Our target was a KTSC domain-containing protein from Paraburkholderia: METNHITLDSVESSQIGAIGHDPLTNTLAMQFKAKKDAPVYHYANVDAAMFEALKTAESVGKHFATHIKAFPQKYPCTRIPAPEVEV

Our starting binder was this nanobody: QVQLQESGGGSVQAGGSLKLSCAASGRIFFLDSIGWFRQAPGQDREFVATIMPEDFIVYADSVKGRFTISRDNAKNTGYLQMNSLKPEDTAVYYCAAEIEEVDRPGILTFYWGQGTQVTVSS

This is the structural model for those sequences.
């Protein structure tokens, strides 16, 4: 099973904690700002130009909501399960 | 197998208020987000508002300050309170939701409601 890890970098936003991108799969990775253990969300069909526009937006949160979240059929979402603790 | 049912539409005069509801039914594990879209005749469906995890709420600029989105997770229901309505708010309003179903963990499936008519007379 391939690792689907996307490196996340913190962003300045009241609502988004971190974003990342895999240009090989056109996948945006995002965490909402939360106290701890926030899940990671993957949005499909986000190309490098869209990711760069998001990363450099004046408001990352507003840009995400209005350009990506508002078009859920174009940018389908999955929530990445928390890793199970193997004992 | 999930269904979304809108209610609360109708006709009001300009300056009036309406409250829309969107009830989700089916084998729902988690209601991840609820949003509202609207479509006026001859126009594309446009974004109105969404409520996402961690109470992340975004409104379209055209409704900000007049509309309030909320939800009741115990009832799997979203709400859109529409105040200070204008004739340009006239449209069919659709709810939309991204839902994690009990038998598909981690997968969010997108659903539309059937639409409810809102008409605002001048």
């Amino acid at each position: 099973m391939e690792t689907n890890h996307i490196t996340l970098d913190s962003v300045e936003s009241s609502q988004i904690g971190a974003i990342g991108h895999d240009p090989l799969t056109n996948t945006l990775a995002m965490q909402f700002k939360a106290k701890k253990d926030a899940p990671v969300y993957h949005y499909a069909n986000v190309d490098a130009a869209m990711f760069e526009a998001l990363k450099t937006a004046e408001s990352v949160g507003k840009h995400f909501a209005t350009h990506i979240k508002a078009f859920p059929q174009k940018y389908p979402c999955t929530r990445i399960p928390a890793p199970e603790v193997e004992v | 197998q999930v269904q979304l049912q809108e209610s609360g539409g109708g006709s009001v005069q300009a300056g009036g208020s309406l409250k829309l509801s969107c009830a989700a039914s089916g084998r729902i594990f988690f209601l991840d987000s609820i949003g509202w879209f609207r479509q006026a005749p001859g126009q594309d469906r446009e974004f109105v508002a969404t409520i996402m995890p961690e109470d992340f709420i975004v409104y379209a600029d055209s409704v900000k300050g007049r509309f309030t989105i909320s939800r009741d997770n115990a009832k799997n229901t979203g709400y859109l309170q529409m105040n200070s309505l204008k004739p340009e708010d006239t449209a069919v309003y659709y709810c939309a939701a991204e839902i994690e179903e009990v038998d598909r963990p981690g997968i969010l499936t997108f659903y539309w409601g059937q639409g409810t008519q809102v008409t605002v007379s001048s």

The site spanned the target's helical residues G61 to A70, a strand surface carrying F32, Y41, C77 and R79, and neighbouring loops. The binder's CDR1 made polar contacts with target Y41, K69 and R79, CDR2 gathered around target F32, and CDR3 reached from target K69 and P72 to C77 and R79. Numbering is sequential along each chain, with no antibody scheme. All structures and outcomes here were computed rather than measured.

## Round 1: F29V/L108Y

The F29V/L108Y variant was predicted to bind less tightly than the running best, our starting design. Binder F29 had only grazed target R79, while L108 lay against target Y41 and C77. The variant could not be placed confidently, so contacts offered no explanation.

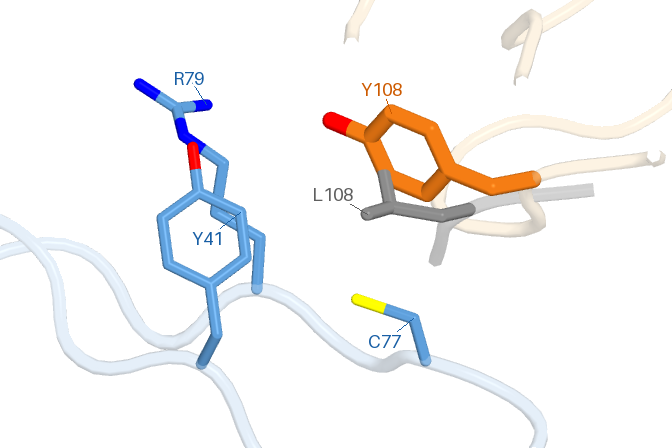
L108Y near target Y41, C77 and R79, with the old side chain gray, the new one orange and target residues blue. Throughout, dashed lines are the polar contacts of just the one model drawn; the discussion ignores those that don't recur across predictions.

## Round 2: D32E/M52A

D32E/M52A roughly kept its predicted affinity and was set aside. The longer glutamate still hydrogen-bonded to target Y41 but lost the salt bridge to R79. Alanine reached target F32, giving up methionine's contacts with F64 and K69. New CDR2 contacts, including a hydrogen bond from the I57 backbone to target Q15, may have compensated.

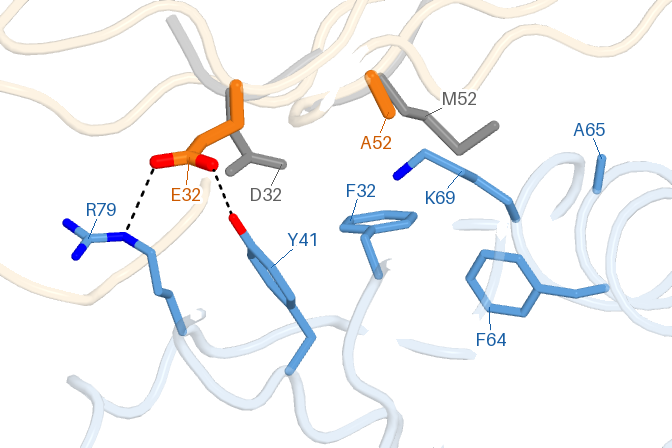
D32E/M52A with target F32, Y41, F64, K69 and R79.

## Round 3: F30L/E54L

So, F30L/E54L versus the running best: they were predicted to bind about equally, and we stayed put. Binder L30 rested on target R79, which phenylalanine had only brushed, while L54 met target A34 just as glutamate had.

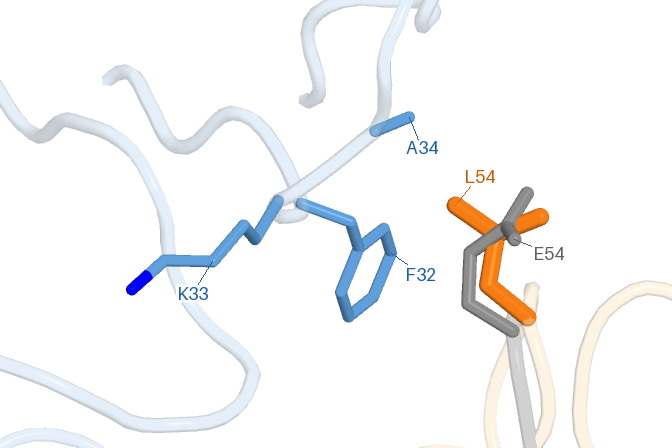
E54L beside target F32, K33 and A34.

## Round 4: E54Y/E98Q

The E54Y/E98Q variant was predicted to bind more tightly and became the running best. In CDR2, tyrosine's broad ring covered target F32 as well as A34. In CDR3, glutamine replaced a salt bridge to target K69 with a hydrogen bond and reached P72. Binder L108 gained a backbone hydrogen bond with target C77, while target R79 gained binder F30 and lost its salt bridge to D32. Either mutation could have supplied the benefit.

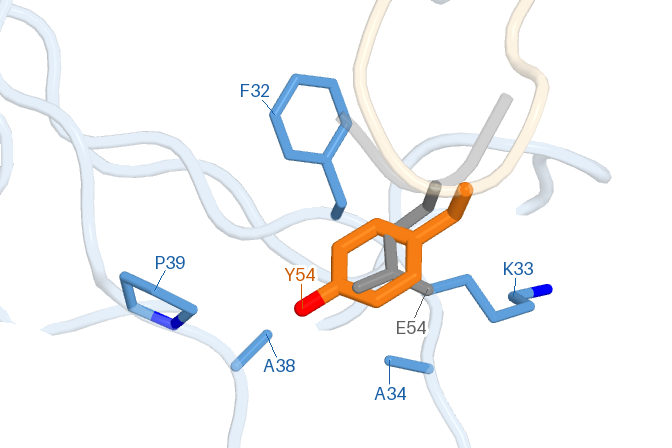
E54Y beside target F32, A34, A38 and P39.

## Round 5: Y54F

Y54F lost predicted affinity. Phenylalanine kept target F32 and A34 and added A38 and P39, but the backbone bond between binder L108 and target C77 disappeared. Tyrosine's hydroxyl apparently mattered, although no hydrogen bond to the target explained why.

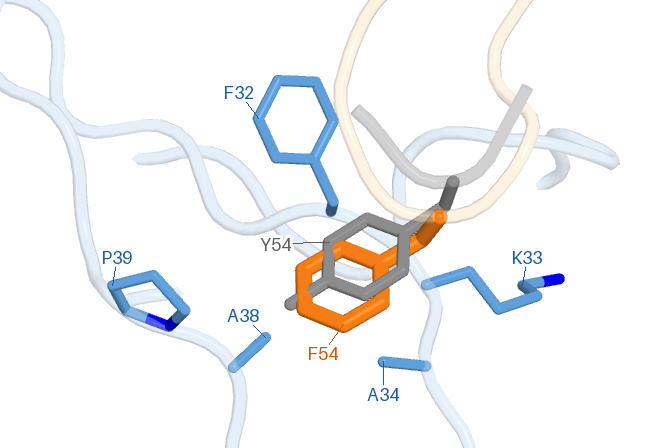
Y54F beside target F32, A34, A38 and P39.

## Round 6: G106T/L108W

Now, G106T/L108W against the running best: predicted binding was far weaker. Binder G106 and L108 had paired backbone to backbone with target R79 and C77, respectively. No reliable model emerged, but replacing a flexible glycine and enlarging the leucine may have disturbed that pairing.

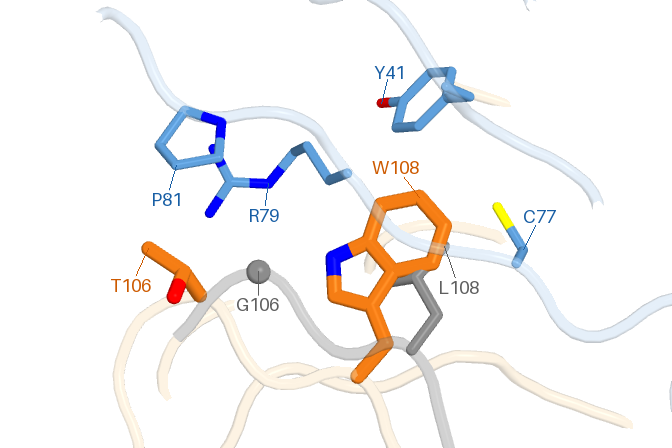
G106T/L108W with target Y41, C77, R79 and P81.

## Round 7: P53I/Y54F

The P53I/Y54F variant was computed to bind less tightly than the running best. Isoleucine extended proline's contact with target F32 to P39 and Y41, and binder D32 switched its salt bridge from target K69 to R79. The backbone bond to target C77 vanished again. Since Y54F had lost alone, we could not blame isoleucine.

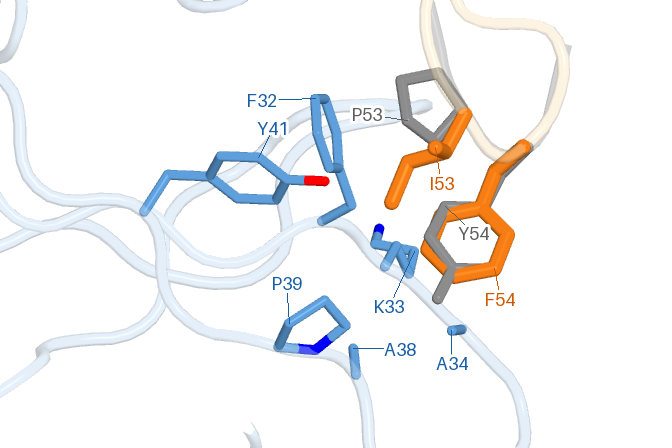
P53I/Y54F with target F32, A34, A38, P39 and Y41.

## Round 8: S33Q/L108E

S33Q/L108E gave up predicted affinity. Glutamine touched target K69 without serine's hydrogen bond. Glutamate formed a salt bridge with target R79 but lost leucine's packing against Y41 and C77, along with the backbone bond. A charge pair may have been poor compensation for that nonpolar fit.

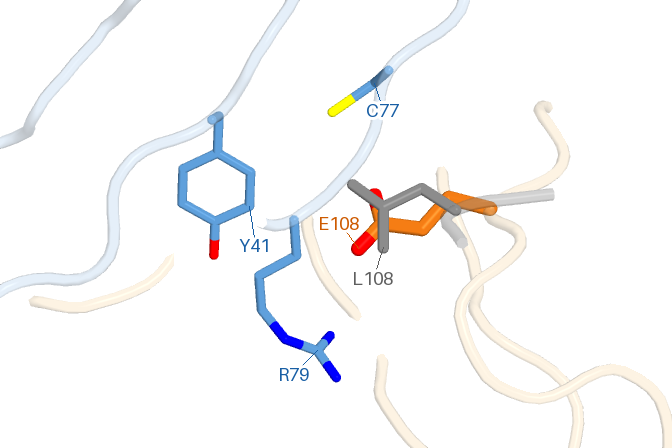
L108E with target Y41, C77 and R79.

## Round 9: M52F/F56Y

So, M52F/F56Y versus the running best: the variant was predicted to bind far more weakly. Binder M52 had nestled among target F32, F64 and K69, and binder F56 among target Q15, I16, F32 and G61. Both mutations added bulk, suggesting crowding, but there was no trustworthy structure to confirm it.

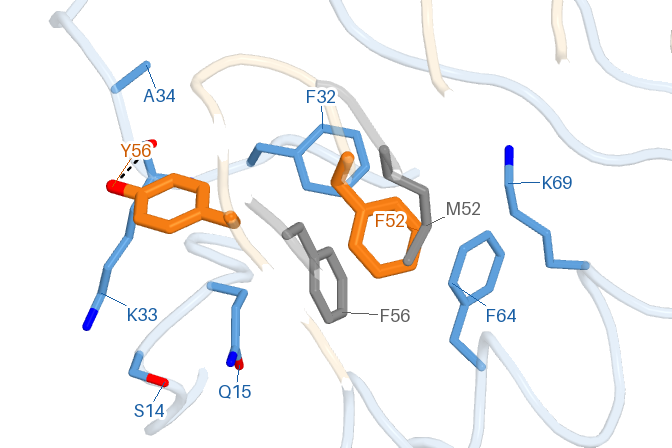
M52F/F56Y with target Q15, F32, F64 and K69.

## Round 10: S33T/V58I

The S33T/V58I variant was expected to bind about as tightly as the running best, which stayed. Threonine preserved the hydrogen bond to target K69 and added packing there, while isoleucine met target K62 and A65 as valine had. Each position seemed to tolerate an extra carbon.

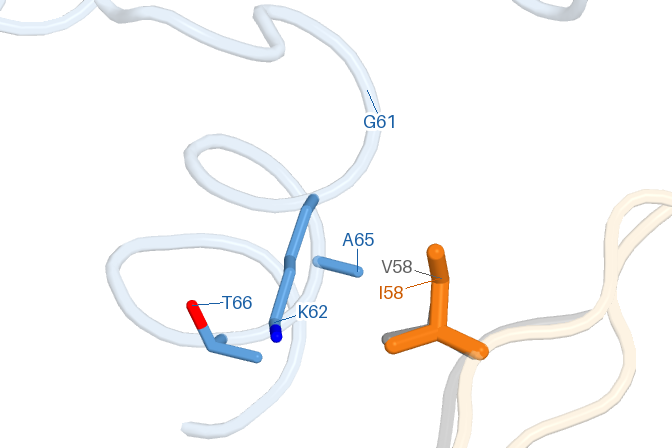
V58I with target G61, K62, A65 and T66.

## Round 11: F30W/F56Q

F30W/F56Q lowered the predicted affinity. Tryptophan lost phenylalanine's contact with target R79 and found no stable replacement. Glutamine hydrogen-bonded to the backbone of target K33 but let go of I16 and G61. Lost packing at either position could have been responsible.

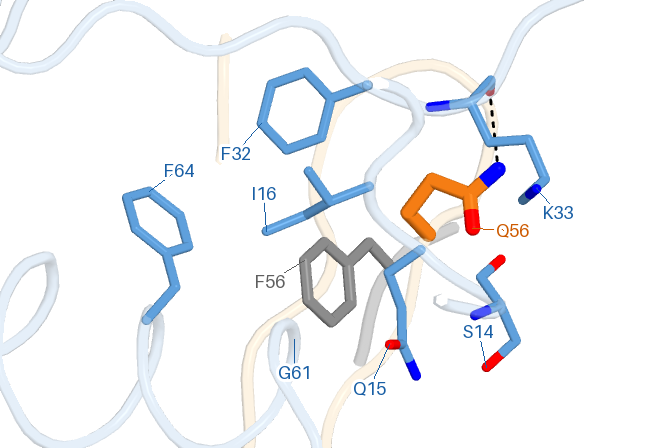
F56Q with target Q15, I16, F32, K33 and G61.

## Round 12: D32F

Next, D32F against the running best: predicted binding was about the same, and the mutation was not kept. Aspartate had offered a hydrogen bond to target Y41 and a salt bridge to K69. The ring instead lay against target F32, Y41 and K69, apparently an even trade of polar bonds for packing.

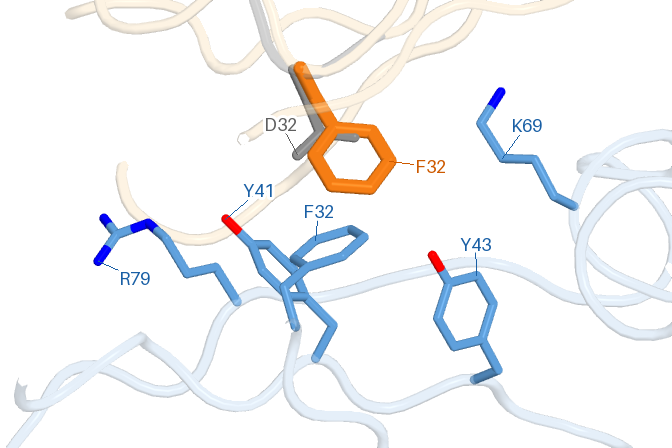
Binder D32F with target F32, Y41, Y43 and K69.

## Round 13: F56L/G106W

The F56L/G106W variant was predicted to bind far less tightly than the running best. It removed the ring beside target I16 and F32 and put a bulky side chain where glycine had paired with target R79. Either could have hurt, and the variant's placement remained uncertain.

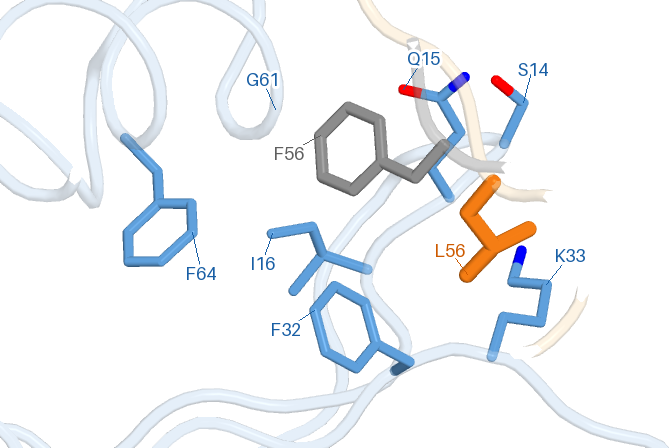
F56L with target Q15, I16, F32 and G61.

## Round 14: Y54W/I107H

Y54W/I107H lost computed affinity. Tryptophan spread beyond target F32 and A34 to A38, P39 and Y41, while binder position 107 made no lasting contact before or after. Binder P53 left target F32, and D32 lost its salt bridge to target K69, so the larger ring may have displaced its neighbours.

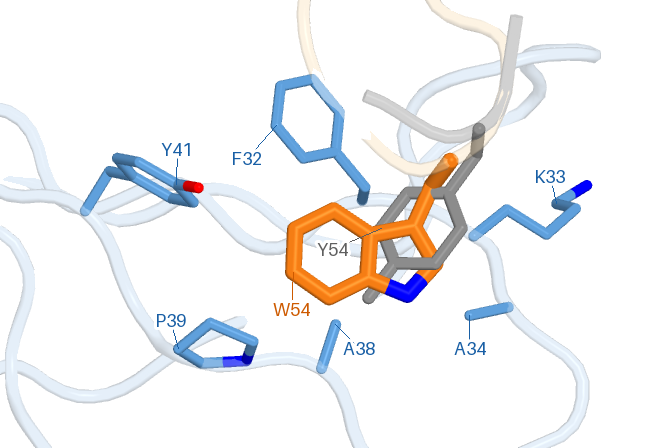
Y54W with target F32, A34, A38, P39 and Y41.

## Round 15: F110P

So, F110P versus the running best: predicted binding was far tighter, and we carried it forward. Both side chains rested on target P72, but binder Q98 now hydrogen-bonded to the backbone of target K69. That hardly explained so large a gain. Proline restricts the backbone and may have held CDR3 in a suitable shape.

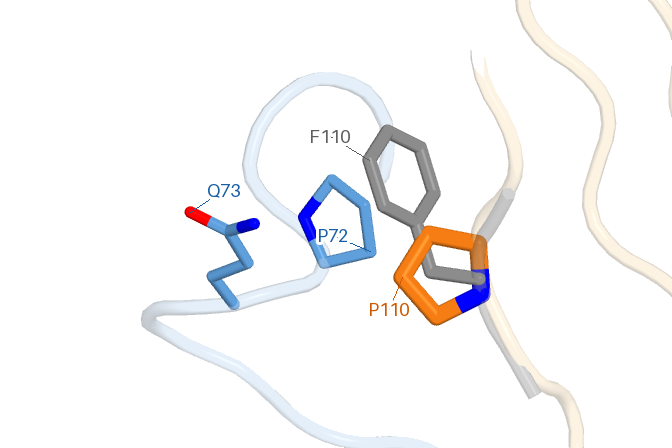
F110P with target P72 and Q73.

## Round 16: T50D

The T50D variant was modelled to bind about as tightly as the running best and was left behind. Threonine had skimmed target A65, whereas aspartate formed a salt bridge with target K69. That lysine gained a hydrogen bond to binder S33 but lost its bonds to D32 and Q98, suggesting a simple exchange of partners.

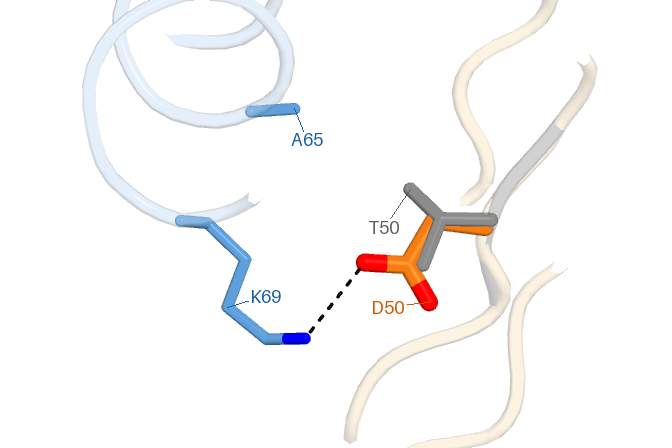
T50D with target A65 and K69.

## Round 17: V58F

V58F suffered a large loss of predicted affinity. The ring added target T66 to valine's contacts with K62 and A65. However, binder P53 left target F32, and target K69 lost its salt bridge to D32 and its backbone bond to Q98. Bulk against the helix may have shifted the binder.

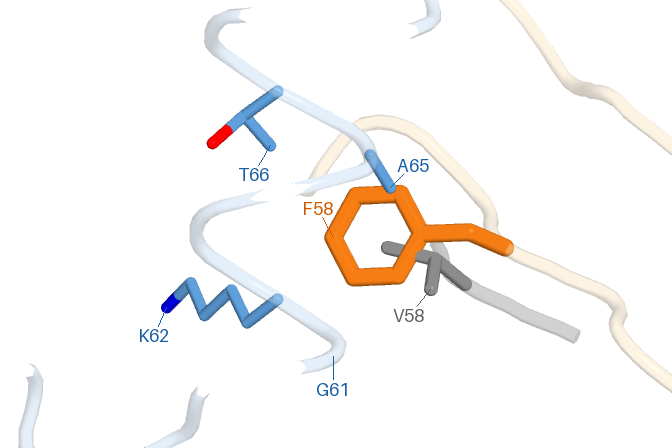
V58F with target K62, A65 and T66.

## Round 18: D32F/T50D

Now, D32F/T50D against the running best: the variant was predicted to bind more tightly and took its place. The new ring covered target F32, Y41 and K69, while binder D50 supplied the salt bridge to K69 that D32 had made. Each mutation had been neutral alone, though D32F was tried before F110P. Plausibly, moving the charge to position 50 freed position 32 for packing.

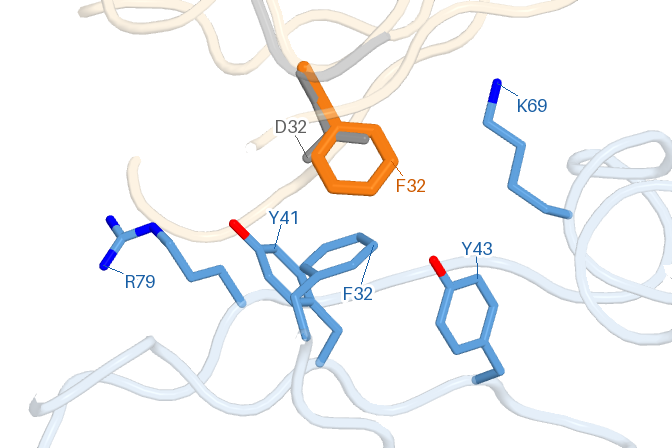
Binder D32F with target F32, Y41, K69 and R79.

## Round 19: P53L/Y54P

The P53L/Y54P variant was predicted to bind less tightly than the running best. Leucine scarcely reached target F32, where proline had packed, and the new proline lost tyrosine's contact with target A34. Binder M52 also left target F32, suggesting that CDR2 had changed shape.

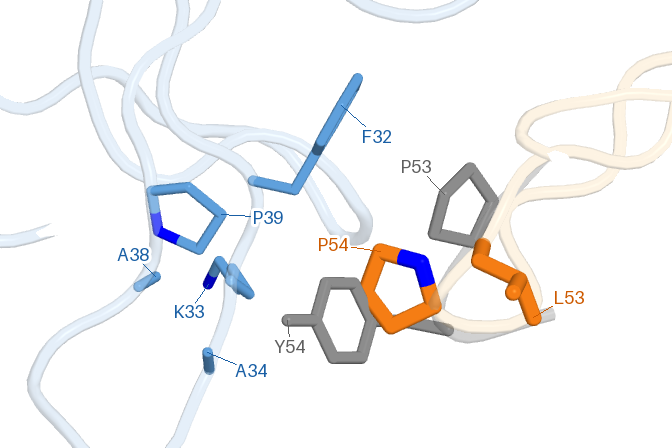
P53L/Y54P with target F32, K33 and A34.

## What this target wants

The overall best carried D32F/T50D/E54Y/E98Q/F110P and was predicted to bind far more tightly than the start, with a confidently modelled interface: QVQLQESGGGSVQAGGSLKLSCAASGRIFFLFSIGWFRQAPGQDREFVADIMPYDFIVYADSVKGRFTISRDNAKNTGYLQMNSLKPEDTAVYYCAAQIEEVDRPGILTPYWGQGTQVTVSS

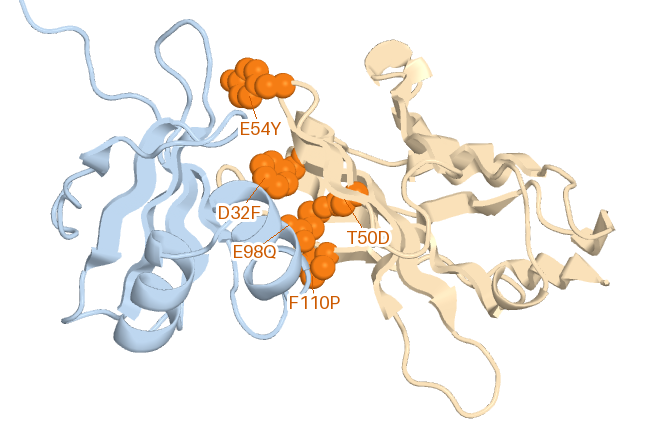
The final complex, with the target pale blue, the binder pale orange and the changed side chains as orange spheres.

The predictions favored a nonpolar cluster around target F32, built from binder F32, M52, P53, Y54 and F56, with tyrosine preferred over phenylalanine at 54. Around target K69, they favored an acid at binder position 50 paired with the ring at 32, a small hydroxyl side chain at 33, and Q98 reaching the lysine's backbone. In CDR3, they favored proline at 110 against target P72, with G106 and L108 retained along the target's strand.

They argued against a large ring at binder position 58. Bulk at 106 or 108, an acid at 108 and replacements for F56 also fared poorly, though always alongside another mutation. Touching more of the target often failed to improve predicted binding when existing contacts were lost in exchange.